How does a small protein hold on to a surface that mixes greasy side chains, charges and exposed backbone? The target here, an ASCH domain-containing protein from Actinomycetes, presents a helix bearing leucines and threonines beside loops with glycines and charged residues. Covering nonpolar atoms is generally favorable, but any polar group stripped of water needs a new partner.

Target sequence: MWPRIGALRTLALGTPGELRATLNTLVLAGVKTATAGRLAEYAEEGEELEQVGERLVLVDDNDALAGVVEITGVEVVRFGDVPWEFARAEGEGDRSIEEWRAGHSAYWARLGTPVDDDTPIVCLRLRLVSGGEGGVASGDLGT

Starting minibinder, 63 residues: MIRLFDPEEMVSMSLDEFARRIQEAAREQGGSISAEELKNGELREALERAYRAMKREAAEALQ

In silico complex, binder last:
């Protein structure tokens, strides 16, 4: 079950360390407007899919608030069917859908959770609401 | 996995040019970063950290 800050689920991008810090920075800069996860992880964690309009707390390695995002799209597609438009919205520098697939396949293999073309992938679109506590009113975390 | 810029380009890039290239990328995604955010504040600090990490990684890739 993923941690909450207030009423909001947290979003922990990539693996801890420089990758997470860099991915968080790309979200804060408005370059990264999408993220992908395995559908199987939701069942493993006992979590439901995010919903359009849901706010999540982007967290650093200490589970501290790095920002707040709002979900603007939710789709589940086969890994082999993830479209280039989604890969481009991830803003991670991939130059083709083939590069995106190779990079994400390698990423999940390193984690011990390999994927193939038939693996269901949760494709989230998101936008930055605030780049820290400045966009969240006092006593209003989670709303 | 993150490769916003070719390693040869990244190793010669100044922080100010990096920030401008990030602002351009954000505009392509339909967003914008104000000049104030780029010069001062928490985003600038985050950009500096990302810049140093990417520059280090690019230098390693060219060895």
């Amino acid at each position: 079950m993923w941690p909450r800050i207030g009423a909001l689920r947290t979003l922990a991008l990539g693996t801890p360390g420089e990758l997470r810090a860099t991915l968080n920075t790309l979200v804060l800069a408005g370059v990264k407007t999408a993220t992908a996860g395995r559908l199987a992880e939701y069942a493993e964690e006992g979590e439901e899919l995010e919903q359009v309009g849901e706010r999540l707390v982007l967290v650093d390695d200490n589970d501290a608030l790095a920002g707040v995002v709002e979900i603007t799209g939710v789709e589940v597609v086969r890994f082999g069917d993830v479209p280039w438009e989604f890969a481009r919205a991830e803003g991670e520098g991939d130059r083709s859908i083939e590069e995106w697939r190779a990079g994400h396949s390698a990423y999940w293999a390193r984690l011990g959770t390999p994927v193939d073309d038939d693996t269901p992938i949760v494709c989230l679109r998101l936008r930055l609401v605030s780049g820290g506590e400045g966009g969240v009113a006092s006593g209003d975390l989670g709303t | 996995m993150i490769r916003l810029f070719d390693p040869e380009e990244m190793v010669s890039m100044s922080l100010d040019e990096f920030a401008r290239r990030i602002q351009e990328a954000a505009r392509e995604q339909g967003g914008s970063i104000s000049a104030e955010e780029l010069k001062n504040g928490e985003l600038r600090e985050a950009l500096e950290r990302a810049y140093r990490a990417m520059k280090r990684e690019a230098a390693e890739a060219l060895q």

Every structure and binding verdict here is computed, not measured. Each step changes the baseline, meaning the best design so far. Residues belong to the binder unless marked as the target's.

## Step 1: L4H

Problem: Would you expect L4H to loosen the binder's hold?

Solution: Yes, the predicted hold is far looser. L4, in the N-terminal loop, rests against target E92, while the histidine variant cannot be placed reliably. The polar ring may fit poorly here.

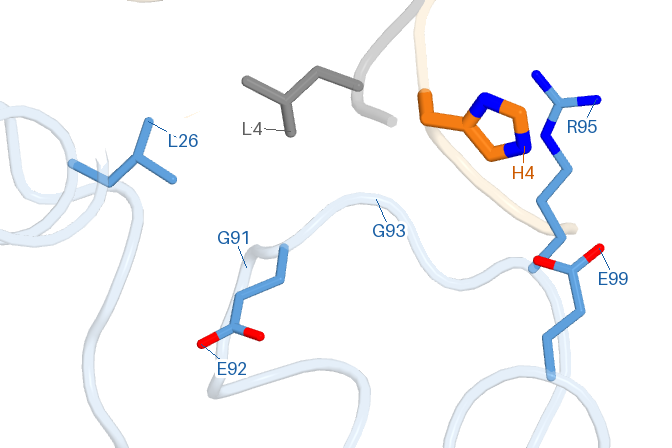
L4H overlaid on the earlier pose near target L26, E92 and R95, with the old side chain gray, the new orange and target residues blue. Only one of the repeated predictions is pictured each time, with dashes for its possible hydrogen bonds; the text follows the consensus of the predictions, so the two can differ.

## Step 2: A53F

Problem: Does A53F leave affinity intact?

Solution: Predicted affinity actually increases. On helix 4, alanine reaches only target E18, whereas phenylalanine also meets target L19 and T22. The larger side chain probably buries more nonpolar surface. A53F joins the baseline.

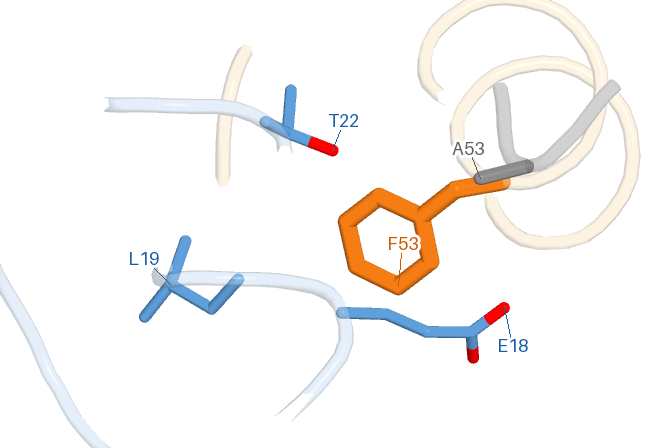
A53F beside target E18, L19 and T22.

## Step 3: Q29S/R56N

Problem: Is Q29S/R56N a help, a hindrance or neither?

Solution: A large hindrance to predicted binding. Q29 on helix 2 hydrogen-bonds to the backbone of target V31 and R88, and the shorter serine loses the latter bond. On helix 4, neutral asparagine gives up R56's salt bridge to target E18. Either loss could be responsible.

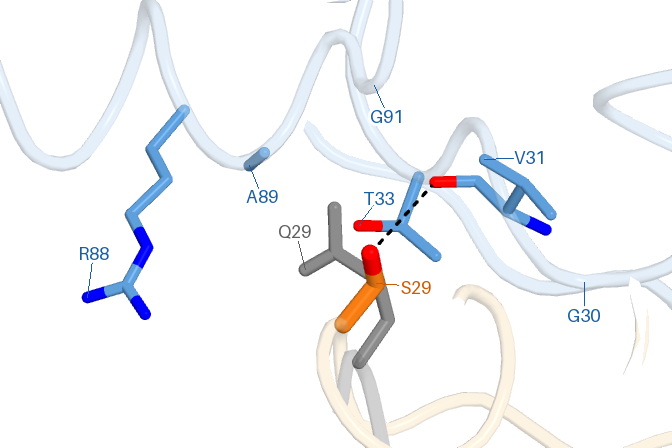
Q29S near target V31 and R88.

## Step 4: A46E/F53A

Problem: Would A46E/F53A strengthen the grip?

Solution: No, the modelled grip is much weaker. Removing the ring forfeits its contacts with target L19 and T22. E46, also on helix 4, gains a backbone hydrogen bond with target T25 but brings a charge against that surface, which may add to the cost.

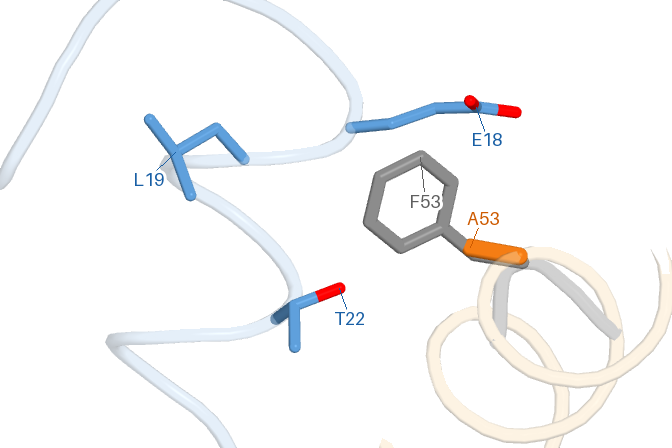
F53A beside target E18, L19 and T22.

## Step 5: I2T/R3F

Problem: Should I2T/R3F loosen the hold?

Solution: Yes, the predicted hold loosens greatly, and no dependable bound arrangement emerges. In the baseline loop, I2 nestles among target L19, T22, L23 and L26, while R3 pairs its backbone with target E92 and its charge with target E99. Threonine is less greasy and phenylalanine is uncharged, so both could contribute.

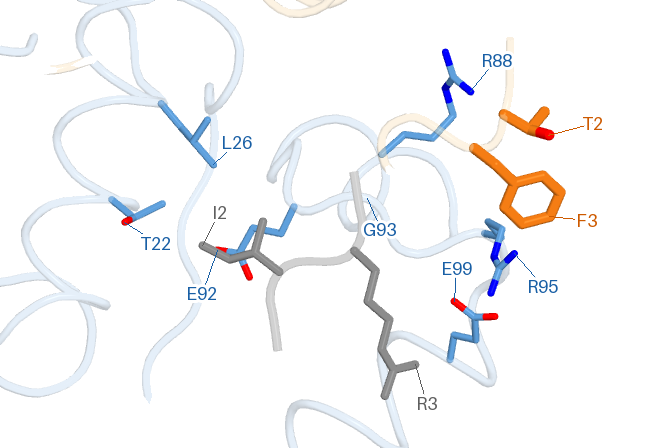
I2T/R3F overlaid on the earlier pose near target T22, L26, E92 and E99.

## Step 6: I33F

Problem: Does affinity survive I33F intact?

Solution: No, computed affinity drops. Either side chain at this loop position touches target A29, but with phenylalanine present, L43 no longer does. The ring may be crowding its neighbor.

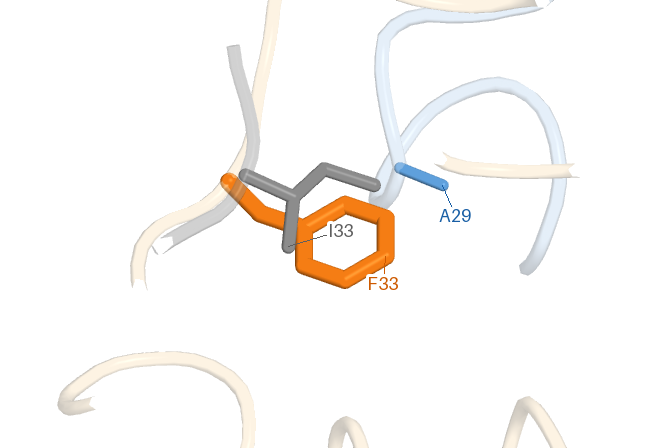
I33F beside target A29.

## Step 7: R3H/F53V

Problem: What is the verdict on R3H/F53V?

Solution: Neither help nor hindrance to predicted binding, so the baseline stays. Histidine loses the salt bridge to target E99, keeps the backbone bond to target E92 and touches target G93. Valine reaches only target E18. In this pairing, neither the arginine nor the phenylalanine seems essential.

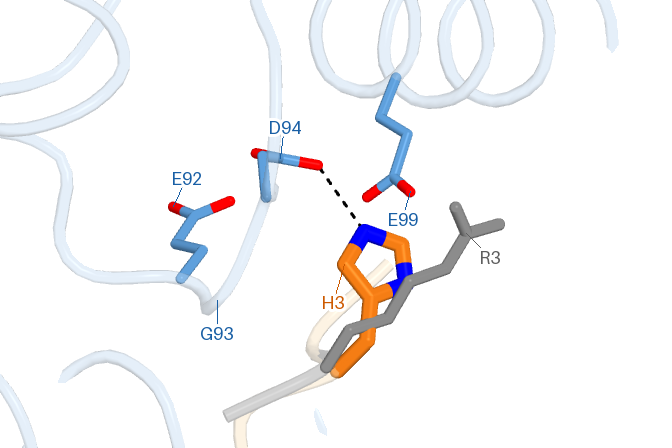
R3H near target E92, G93 and E99.

## Step 8: A50L

Problem: Would A50L give a stronger grip?

Solution: No, modelled binding stays roughly where it was. Leucine on helix 4 lies against target T22 and T25, just as alanine does. The extra bulk finds no new partner and is not kept.

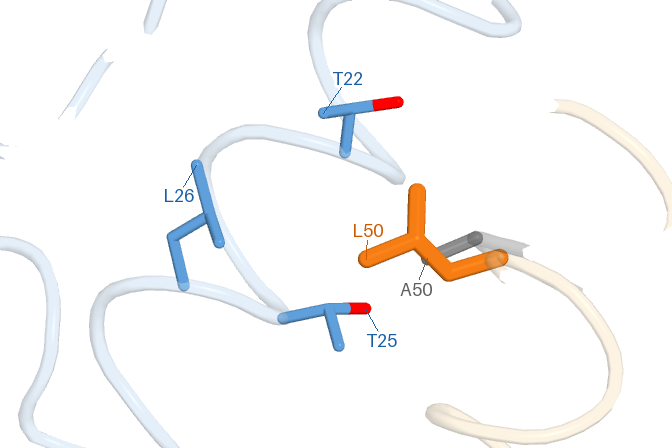
A50L near target T22, T25 and L26.

## Step 9: I2Q

Problem: Would you expect a looser hold from I2Q?

Solution: Yes, a far looser one is predicted, with no reliable placement of the binder. This time position 2 changes alone. Glutamine's amide is presumably a poor match for the leucine-rich target patch that isoleucine covers, which fits step 5 too.

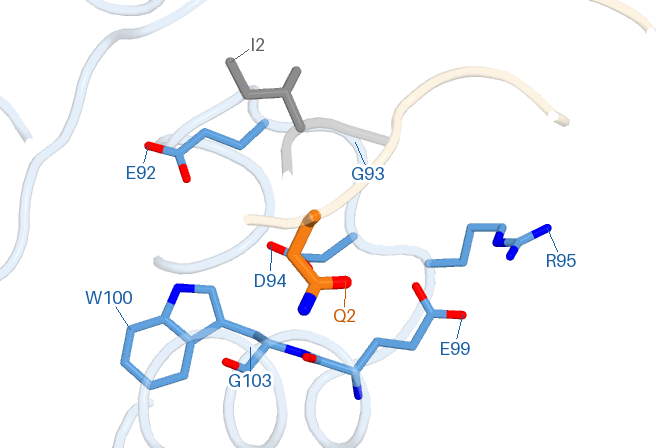
I2Q overlaid on the earlier pose near target E92, R95 and W100.

## Step 10: E57Q

Problem: Does E57Q preserve affinity?

Solution: Yes, predicted affinity is intact. Neither residue at this helix 4 position makes lasting contact with the target, so the charge seems to matter little. The baseline keeps E57.

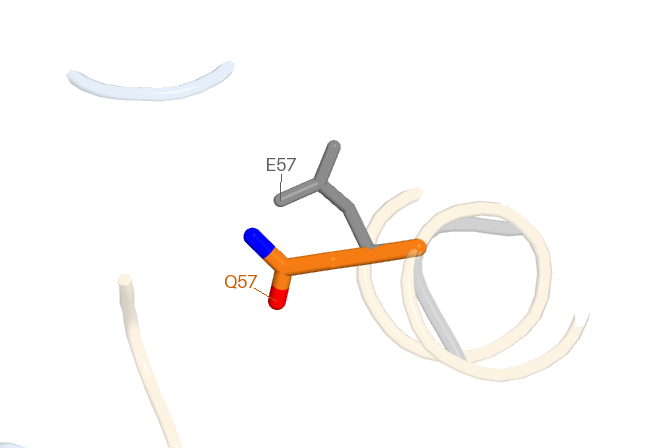
E57Q, with no target residue near enough to draw.

## Step 11: A25L/A46G

Problem: Does A25L/A46G help, hinder or do neither?

Solution: It helps predicted binding, and both substitutions enter the baseline. On helix 2, leucine offers target V31 more nonpolar surface than alanine does. On helix 4, glycine only grazes target T25, where alanine sat against it. Better cover of the valine is a plausible cause, but neither substitution is tested alone.

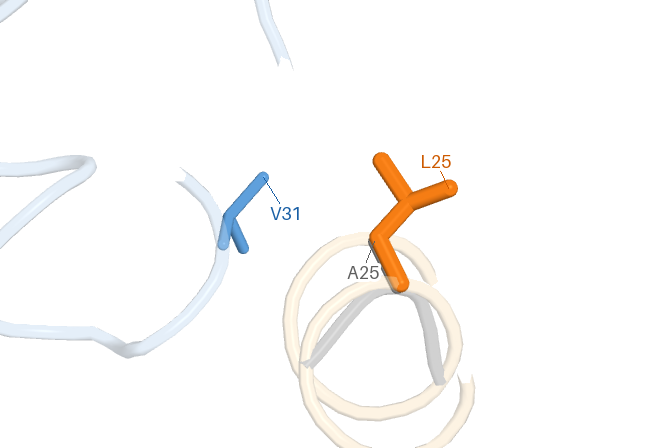
A25L beside target V31.

## Step 12: A26H

Problem: Would A26H strengthen the grip?

Solution: No, the computed grip weakens sharply. A26 on helix 2 just brushes target A29, G30 and V31. Histidine presses against the first two and hydrogen-bonds to their backbone, but Q29 loses its bond to target R88. The ring may wedge the helix out of position.

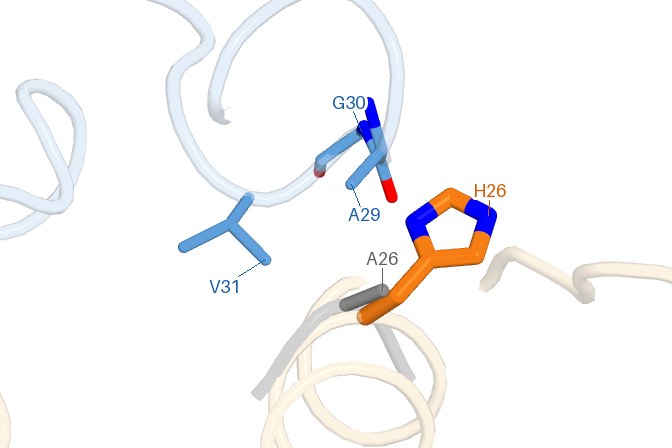
A26H beside target A29, G30 and V31.

## Step 13: A26H/L43Y

Problem: Is A26H/L43Y likely to loosen the hold?

Solution: Yes, the modelled hold is much looser. H26 again meets target A29 and G30, and Q29 again lets go of target R88. On helix 4, tyrosine keeps leucine's contact with target L28 but not A29. Since A26H is so costly alone, tyrosine's own effect is unclear.

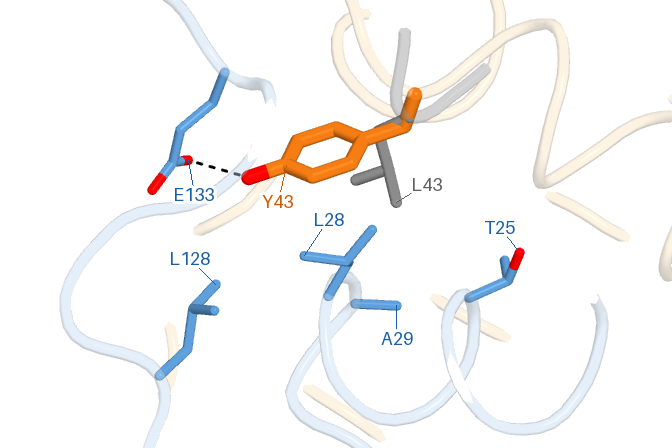
L43Y near target T25, L28 and A29.

## Step 14: R3K

Problem: Does R3K leave affinity intact?

Solution: Yes, expected affinity is about the same, and R3 stays. Lysine keeps the hydrogen bond to target E92, which joins two backbones and so needs no particular side-chain group.

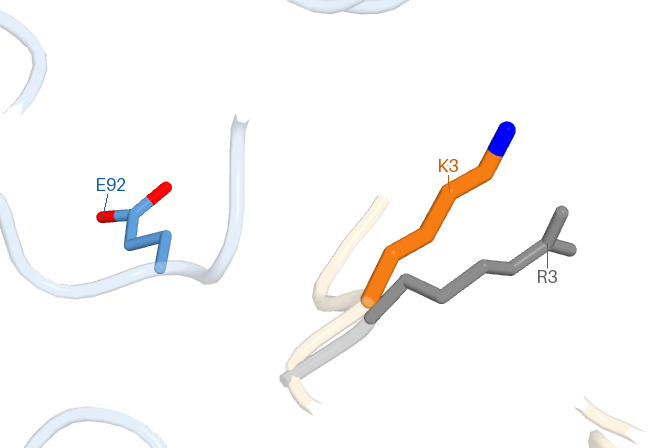
R3K beside target E92.

## Step 15: L4N/D6T

Problem: How would you judge L4N/D6T: help, hindrance or neither?

Solution: Neither, by prediction, so the baseline stands. Asparagine keeps leucine's contact with target E92 and adds a hydrogen bond to the backbone of target G91. Further along the loop, threonine loses D6's salt bridge to target R95. Gain and loss may cancel, and polarity alone seems not to explain step 1.

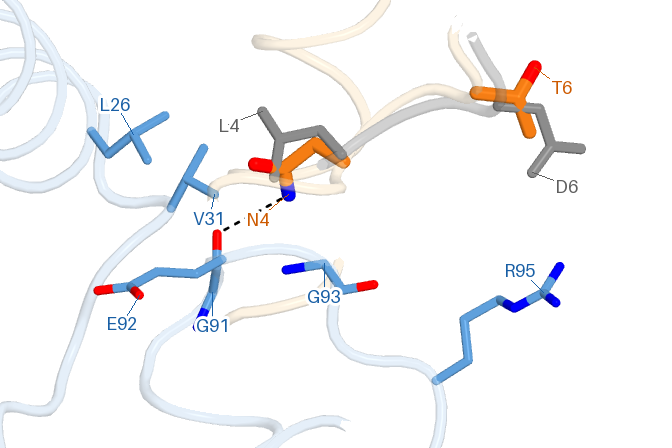
L4N/D6T near target G91, E92 and R95.

## Step 16: A50R/F53E

Problem: Could A50R/F53E firm up the grip?

Solution: No, the predicted grip is far weaker, and the binder sits differently. A50 only skims target T22, but arginine ends up at target A29, G30 and V31. E53 keeps none of phenylalanine's contacts. Two new charges probably spoil this nonpolar face of helix 4.

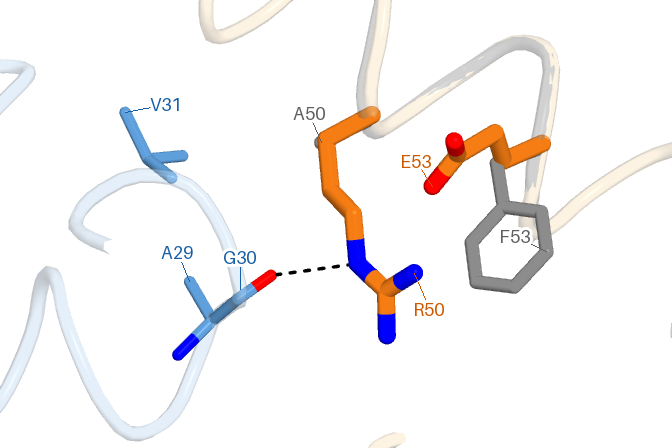
A50R/F53E near target A29, G30 and V31, with the old binder overlaid on the new pose.

## Step 17: F53L

Problem: Is affinity intact after F53L?

Solution: Yes, computed affinity holds, and the baseline keeps F53. Leucine loses target L19 and T22 and touches only target E18, as the original alanine did. Contacts therefore do not explain why it matches phenylalanine, though nonpolar bulk might.

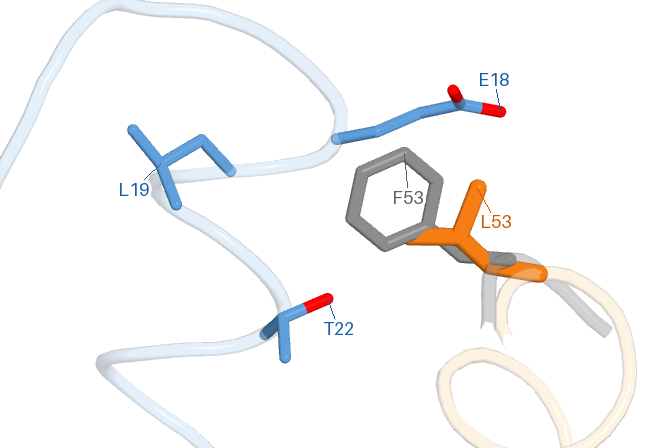
F53L beside target E18, L19 and T22.

## What this target wants

The best design is the one from step 11. It carries A25L/A46G/A53F and is predicted to bind far better than the start.

Final sequence: MIRLFDPEEMVSMSLDEFARRIQELAREQGGSISAEELKNGELREGLERAYRFMKREAAEALQ

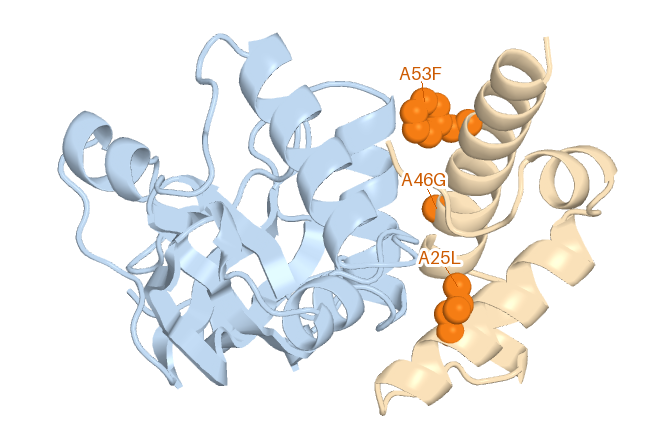
The final complex, with the target pale blue, the binder pale orange and side chains that differ from the start as orange spheres.

The predictions favor nonpolar cover for the target's helix: isoleucine at binder position 2 among the target's leucines, L43 and I33 at target A29, and a sizeable hydrophobic residue at 53, where leucine does about as well as phenylalanine. They also favor L25 against target V31, together with glycine at 46.

Among the polar contacts, they favor keeping Q29 for the target's backbone and R56 for target E18, though these are only changed together. Positions 3 and 57 are more forgiving, and asparagine at 4 is tolerated alongside threonine at 6.

The substitutions to avoid are a polar residue at 2, histidine at 4, a bulky ring at 26 or 33, and charges at both 50 and 53. Position 26 appears best left small, even when a larger residue offers new hydrogen bonds.